Researcher: The target is an NYN domain-containing protein from Helicobacter pylori: MEKIETTIFVDWENLHPDLEAIQETDERLKKPNFNFNNPEQLLALIRSFLEPEEELKRIYFYVSEPFTEAEPRIRGNKNEELEKYKEKNPKDYEERVNKSGIMQSFNHAIAQQNQVKLRVGRIKFKFVYKFEDKEVYNGLEAEILIPYLKLRQKQVDALLAHDITKLYCTKQGGCILLFSKDTDFVPVLEAAWEKGFEYSLLTFKKAPILSLQT

The starting minibinder is: MKKRRTQATRFSRALKRALKEAEEAAKKSSSSSSGSSSSSEERLARELFVDFAALLKSFLDFQEFEERF

Structure prediction before any mutation:
Amino acid sequence: MEKIETTIFVDWENLHPDLEAIQETDERLKKPNFNFNNPEQLLALIRSFLEPEEELKRIYFYVSEPFTEAEPRIRGNKNEELEKYKEKNPKDYEERVNKSGIMQSFNHAIAQQNQVKLRVGRIKFKFVYKFEDKEVYNGLEAEILIPYLKLRQKQVDALLAHDITKLYCTKQGGCILLFSKDTDFVPVLEAAWEKGFEYSLLTFKKAPILSLQT
Amino acid sequence: MKKRRTQATRFSRALKRALKEAEEAAKKSSSSSSGSSSSSEERLARELFVDFAALLKSFLDFQEFEERF
């Protein structure tokens, strides 16, 4: 039987929360030995979506770089904001450092898996201020602004779209599986379809999703 | 002209394959001698595919509910 060359694209930051949400809400999945954070188990799930006529060529796995304060991005006035954030939100800071270490270990392990190519997007961070505390100054109470760290994924969408475009520009058809709930990728997937590719946009988000047929 | 596979179709077929793999792993486990380390690995594989089936079925049940409303 002739096999269809199939490439899988996984937007991990998009996929991971949806898998966790299902696992938290379904009693059948509340088991200690089932772990989406285990790269072998995760990739076995992803590979289980391949049809018998499809032959896996590559899994592109997209992650955001872990947060670190040692980056040159933290300079000048941002150092002062970072120190105030750490002072006022020590538990949140500790959790972010712990998650960063877990992310680093996971990214390292996933990159070593067979047929996987890890793609790392940048993060952008900034401080968002909220009124949370009151201070007494000259006998008056006043709310003070407390900085909270906000992280945003950057460049992952561009990397993903670039990799899909490169695929359909260099290959004469095949199959694309994209694990993402982001419909902003539909135009690049439609371009691949016009070039002879089949595609599926796959998500685990429990929300209204219309099936598309031609 | 090629047809696009729907998400529901791909999930449904993945579920069917996961159930088949779990059944096959169970048959191997029941036919092996007790206490073997390879028996241990077959049991772990069966559990993994059962968990996949539960995950896929949970998602498919949710989609069926949404389509009614």

Modeller: Every structure here is computed, and every statement about binding comes from a prediction rather than a measurement.

Researcher: The first step changes the binder's Arg4 to Trp and Phe11 to Tyr. What happens?

Modeller: A large predicted loss, with no reliable binding arrangement. Loop residue Arg4 normally forms a salt bridge with target Glu190, while Phe11, in helix 1, rests against target Phe49, Leu202 and Phe204. Trp removes the charge and Tyr brings a hydroxyl to a hydrophobic patch, so either could be responsible.

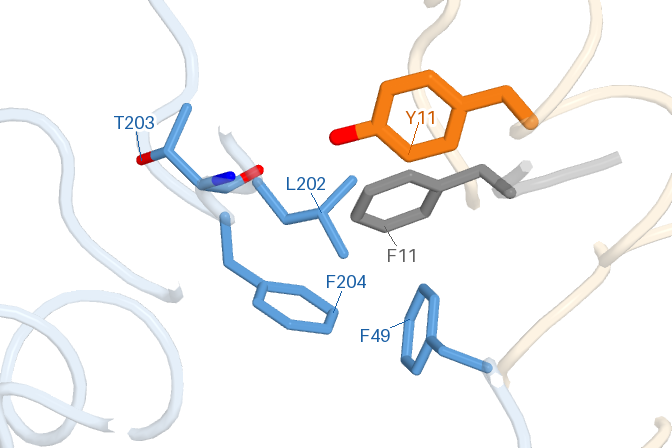
Phe11 to Tyr, overlaid on the earlier pose near target Phe49, Leu202 and Phe204, with old side chains gray, new ones orange and target residues blue. Throughout, dashed lines are the polar contacts of just the one model drawn; the text counts only contacts that most of the models share.

Researcher: What about Arg5 to Tyr with Arg68 to Gln?

Modeller: Predicted affinity rises, and this becomes the baseline. Tyr5 gives up salt bridges to target Glu53 and Glu54, but lies against Glu51 and Glu53, hydrogen bonding to the latter. The binder's loop also rearranges, with Lys3 replacing Arg4 at target Glu190. Position 68 has no lasting contact, though its contribution isn't separated.

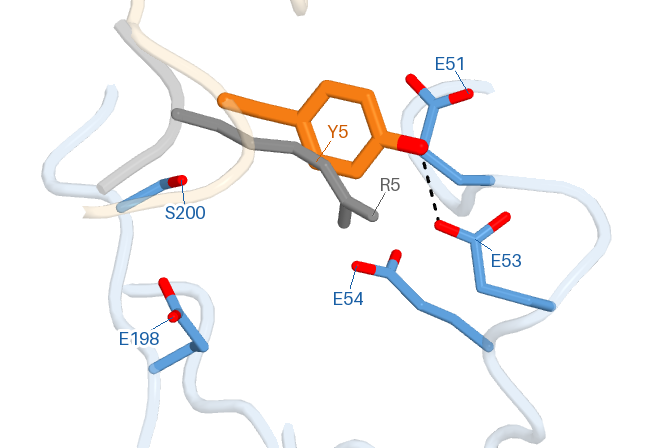
Arg5 to Tyr beside target Glu51, Glu53 and Glu54.

Researcher: Phe59 to Val and Phe69 to Gln?

Modeller: A predicted gain, so both join the baseline. In helix 2, Val59 keeps target Phe204 but lets go of Thr203, and position 69 stays off the interface. Binder Asp51 gains contacts with target Pro32 and Asn33. Perhaps the smaller side chain lets the helix settle differently.

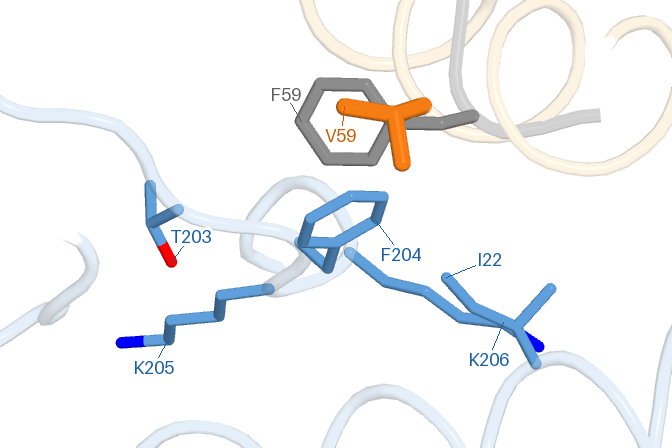
Phe59 to Val near target Thr203 and Phe204.

Researcher: Asp51 to Ile and Lys57 to Glu?

Modeller: The design is predicted to bind much more weakly, so neither stays. Glu57 gains a salt bridge with target Arg28, but Ile51 cannot make Asp's hydrogen bonds to the backbone of target Asn33 and Phe34. A hydrophobic side chain may suit that polar loop edge poorly.

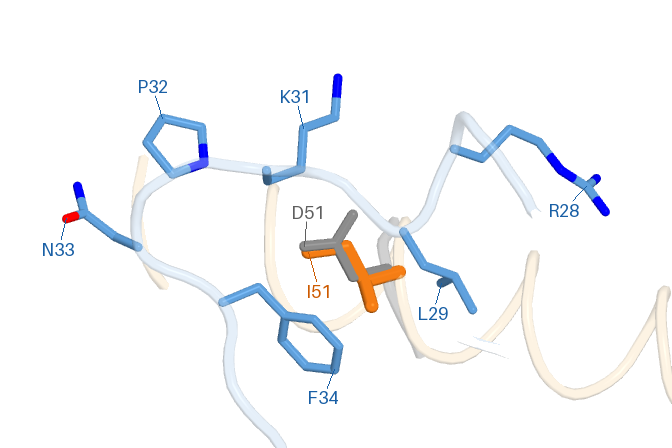
Asp51 to Ile beside target Pro32, Asn33 and Phe34.

Researcher: Phe11 to Val and Ala14 to Met?

Modeller: Predicted affinity falls sharply, and the binder's placement becomes uncertain. Both original residues touch target Phe49. Val may leave a gap while Met crowds the spot, but that is inference.

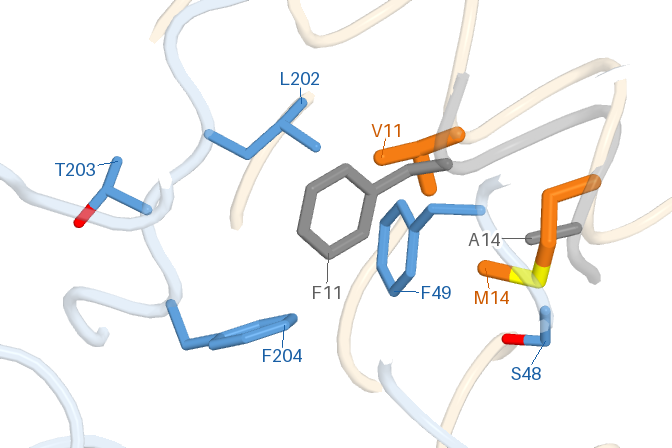
Phe11 to Val and Ala14 to Met around target Phe49, Leu202 and Phe204.

Researcher: Phe11 to Gln with Phe65 to Leu?

Modeller: Another large predicted loss, without a dependable pose. Phe65 has no stable target contact, so suspicion falls on replacing the ring at 11 with a polar amide facing hydrophobic residues.

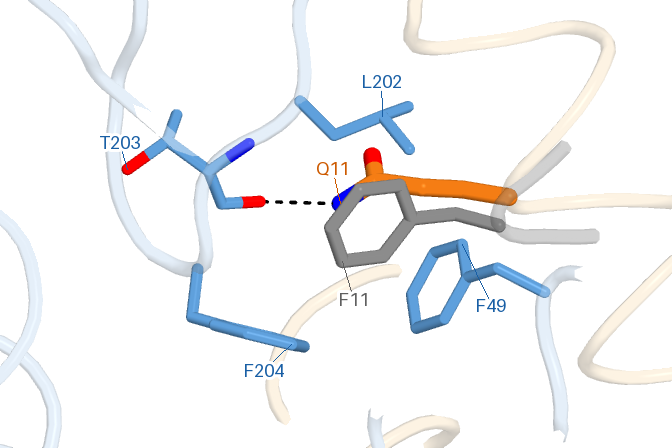
Phe11 to Gln near target Phe49, Leu202 and Phe204.

Researcher: Arg4 to Met and Asp51 to Ser?

Modeller: Predicted binding is about the same, and the baseline stands. Met4 lies against target Glu198 and Tyr199. Ser51 still touches target Asn33 and Phe34 but loses the backbone hydrogen bonds. Those bonds therefore seem dispensable, and their loss alone probably doesn't explain the Ile51 variant.

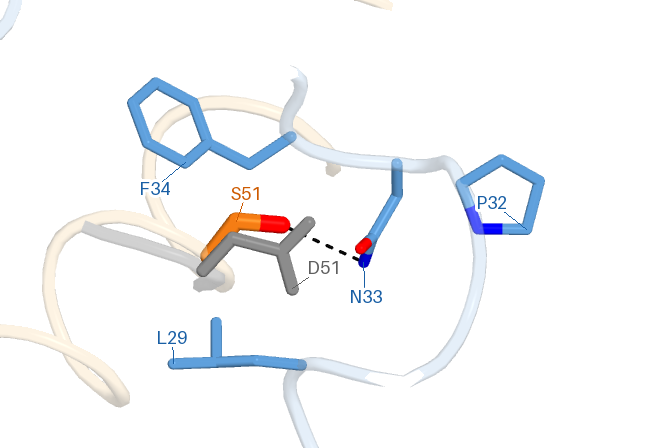
Asp51 to Ser beside target Asn33 and Phe34.

Researcher: Gln7 to Glu and Arg10 to Leu?

Modeller: Predicted affinity drops steeply, leaving no trustworthy complex. In the baseline, Gln7 hydrogen bonds to target Thr203's backbone. Arg10 pairs with target Glu54, hydrogen bonds to Ser200 and the Phe49 backbone, and lies along Leu177 and Leu202. Leu can offer only the nonpolar part of that.

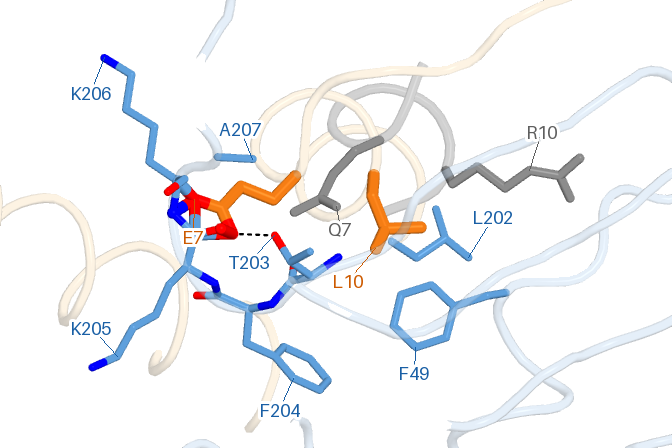
Arg10 to Leu and Gln7 to Glu near target Phe49, Leu202 and Thr203.

Researcher: And Arg10 to Leu with Tyr5 to His?

Modeller: This too is predicted to bind far more weakly, with no credible pose. His shortens the side chain that reaches target Glu53. Leu10 is common to both steps, which implicates losing Arg10 without isolating it.

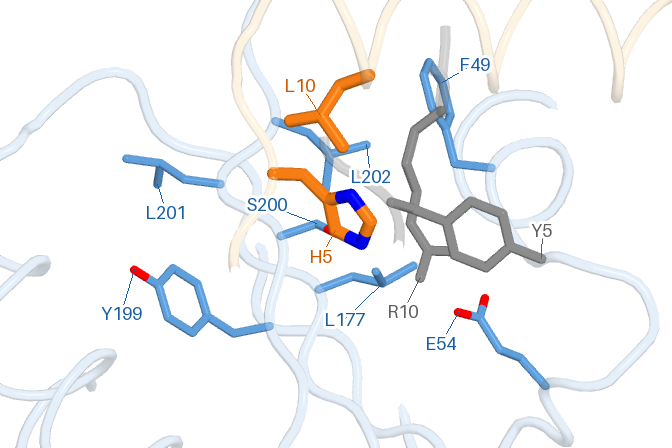
Arg10 to Leu and Tyr5 to His near target Glu54, Ser200 and Leu202.

Researcher: Arg13 to His and Leu48 to Ile?

Modeller: The pair is predicted to bind more tightly and becomes the baseline. His13 swaps a salt bridge with target Glu51 for a hydrogen bond. Ile48 keeps target Phe34 and Gln41 and adds Asn33, perhaps because its branching fits that loop. Farther along, binder Phe62 and Glu66 engage target Lys205. Neither substitution can take sole credit.

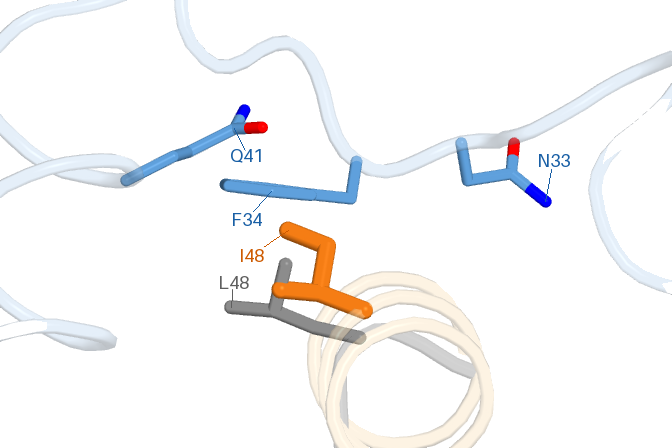
Leu48 to Ile beside target Asn33, Phe34 and Gln41.

Researcher: Val59 to His and Asp61 to Glu?

Modeller: A predicted loss, so both are dropped. His59 adds a hydrogen bond to target Thr203's backbone but puts a polar ring against Phe204. Glu61 reaches a salt bridge with target Arg28 while approaching the like charge of Asp26. Those costs may outweigh the new bonds.

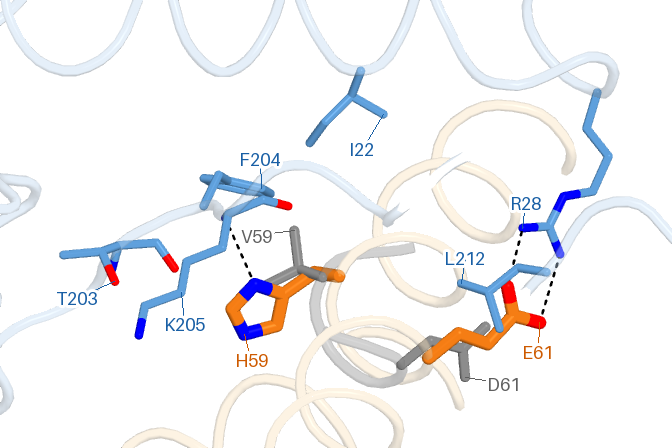
Val59 to His and Asp61 to Glu near target Arg28, Thr203 and Phe204.

Researcher: Arg17 to Gly and Phe52 to Asn?

Modeller: Predicted affinity falls a long way, and no convincing pose emerges. Gly removes Arg17's salt bridge to target Glu51 and its hydrogen bonds to the Ser48 and Leu50 backbone, and may loosen helix 1. Asn removes the ring covering target Phe34, Ala44 and Leu45. Either could be costly.

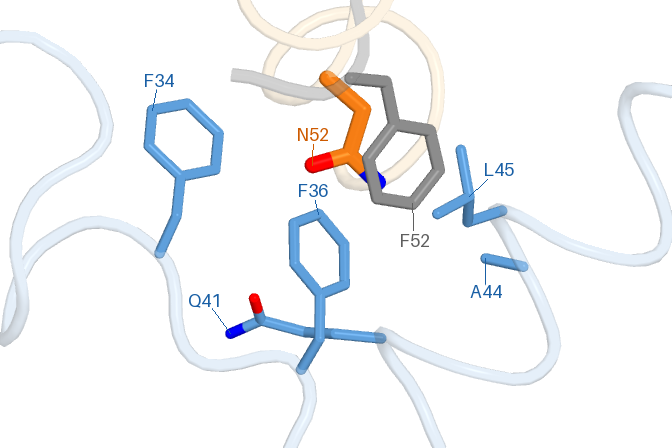
Phe52 to Asn near target Phe34, Ala44 and Leu45.

Researcher: Gln7 to Ser and Phe62 to Ala?

Modeller: Little predicted change, so the baseline holds. Ser7 hydrogen bonds to the target backbone at Leu201 instead of Thr203. Ala62 keeps target Lys206 and Ala207 but loses Lys205 and Pro208, suggesting that a ring is optional here.

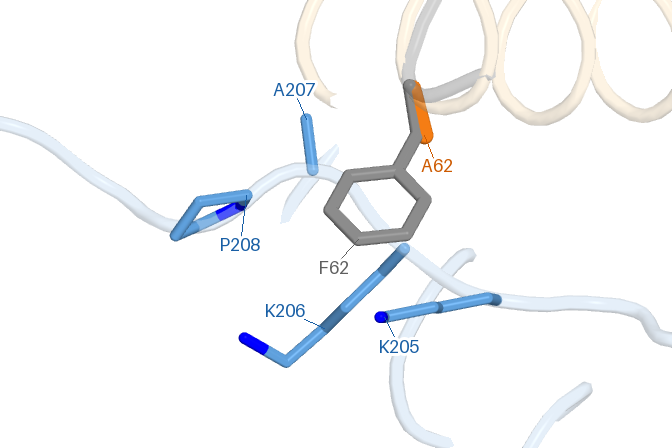
Phe62 to Ala beside target Lys205, Lys206, Ala207 and Pro208.

Researcher: Lys3 to Arg and Glu47 to Leu?

Modeller: Predicted affinity stays level, and neither is kept. Arg3 leaves target Trp193 but gains a salt bridge to Glu190 and a hydrogen bond to Tyr199's backbone. Leu47 still touches target Asn33 but cannot hydrogen bond to it. The effects may cancel, or both be small.

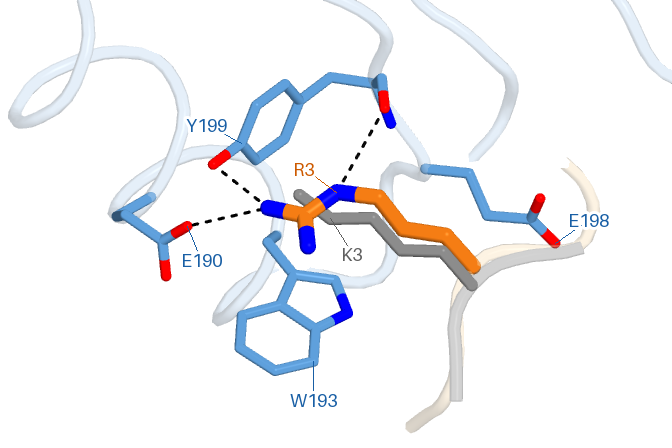
Lys3 to Arg near target Glu190, Trp193 and Tyr199.

Researcher: Gln7 to Thr and Phe11 to Leu?

Modeller: This is predicted to bind more weakly and is set aside. Thr7 lacks the hydrogen bond to target Thr203, and Leu11 reaches target Phe49 but not Leu202 or Phe204. Binder Leu55 also loses target Ile22 and Leu29. Leu seems to fill Phe11's place only partly.

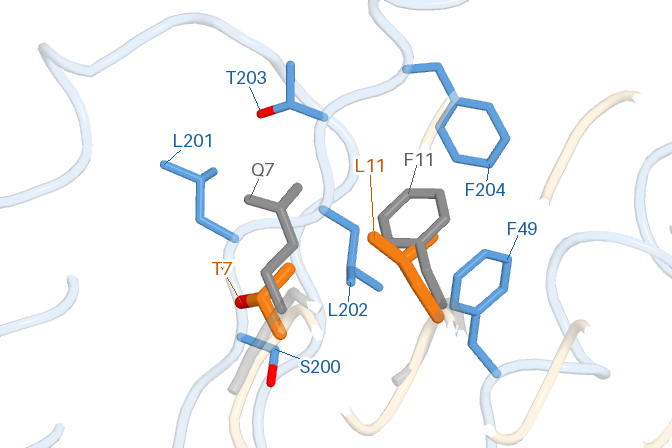
Gln7 to Thr and Phe11 to Leu near target Phe49, Leu202 and Phe204.

Researcher: Lys2 to Pro and Phe65 to Arg?

Modeller: No clear predicted difference, so the baseline remains. Position 2 only grazes target Trp193, and 65 stays off the interface. Binder Glu66 loses its salt bridge with target Lys205 at no evident cost.

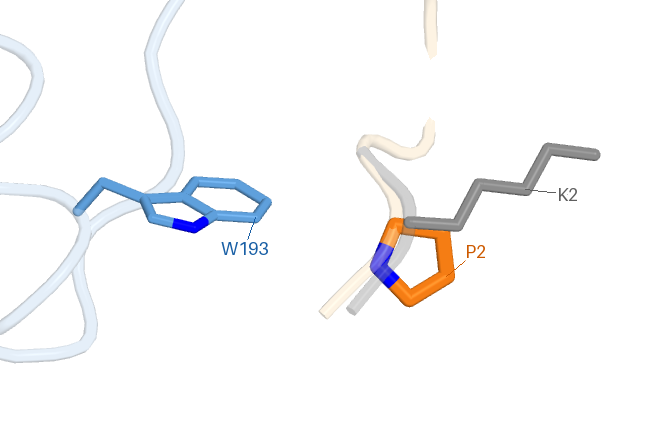
Lys2 to Pro near target Trp193.

Researcher: Which design comes out best?

Modeller: The one carrying Tyr5, His13, Ile48, Val59, Gln68 and Gln69. It has a confidently modelled interface and is predicted to bind far more tightly than the start: MKKRYTQATRFSHALKRALKEAEEAAKKSSSSSSGSSSSSEERLAREIFVDFAALLKSVLDFQEFEEQQ

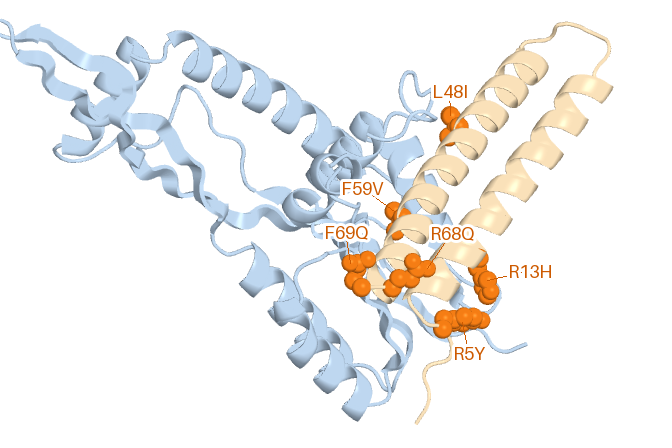
The final complex, with the target pale blue, the binder pale orange and changed side chains as orange spheres.

Researcher: So what does this target want from a binder?

Modeller: The predictions favor a hydrophobic core over target Leu45, Phe49, Leu202 and Phe204. The binder supplies it with Phe11, Phe52, small Ala14 and compact Val59, plus the untested Leu55 and Leu56. Around it, they favor Arg10 and Arg17 reaching target Glu54, Glu51 and nearby backbone, Tyr5 and His13 along the acidic patch, and Ile48 with a small polar residue at 51 by the target's Asn33 loop. Binder positions 2, 3, 47, 62 and 65 look tolerant.

Substitutions come in pairs, so individual roles remain inferred. Still, the predictions argue against replacing Phe11, stripping Arg10 or Arg17, or putting polar side chains into the core. Extra salt bridges at the rim are no guarantee of a predicted gain.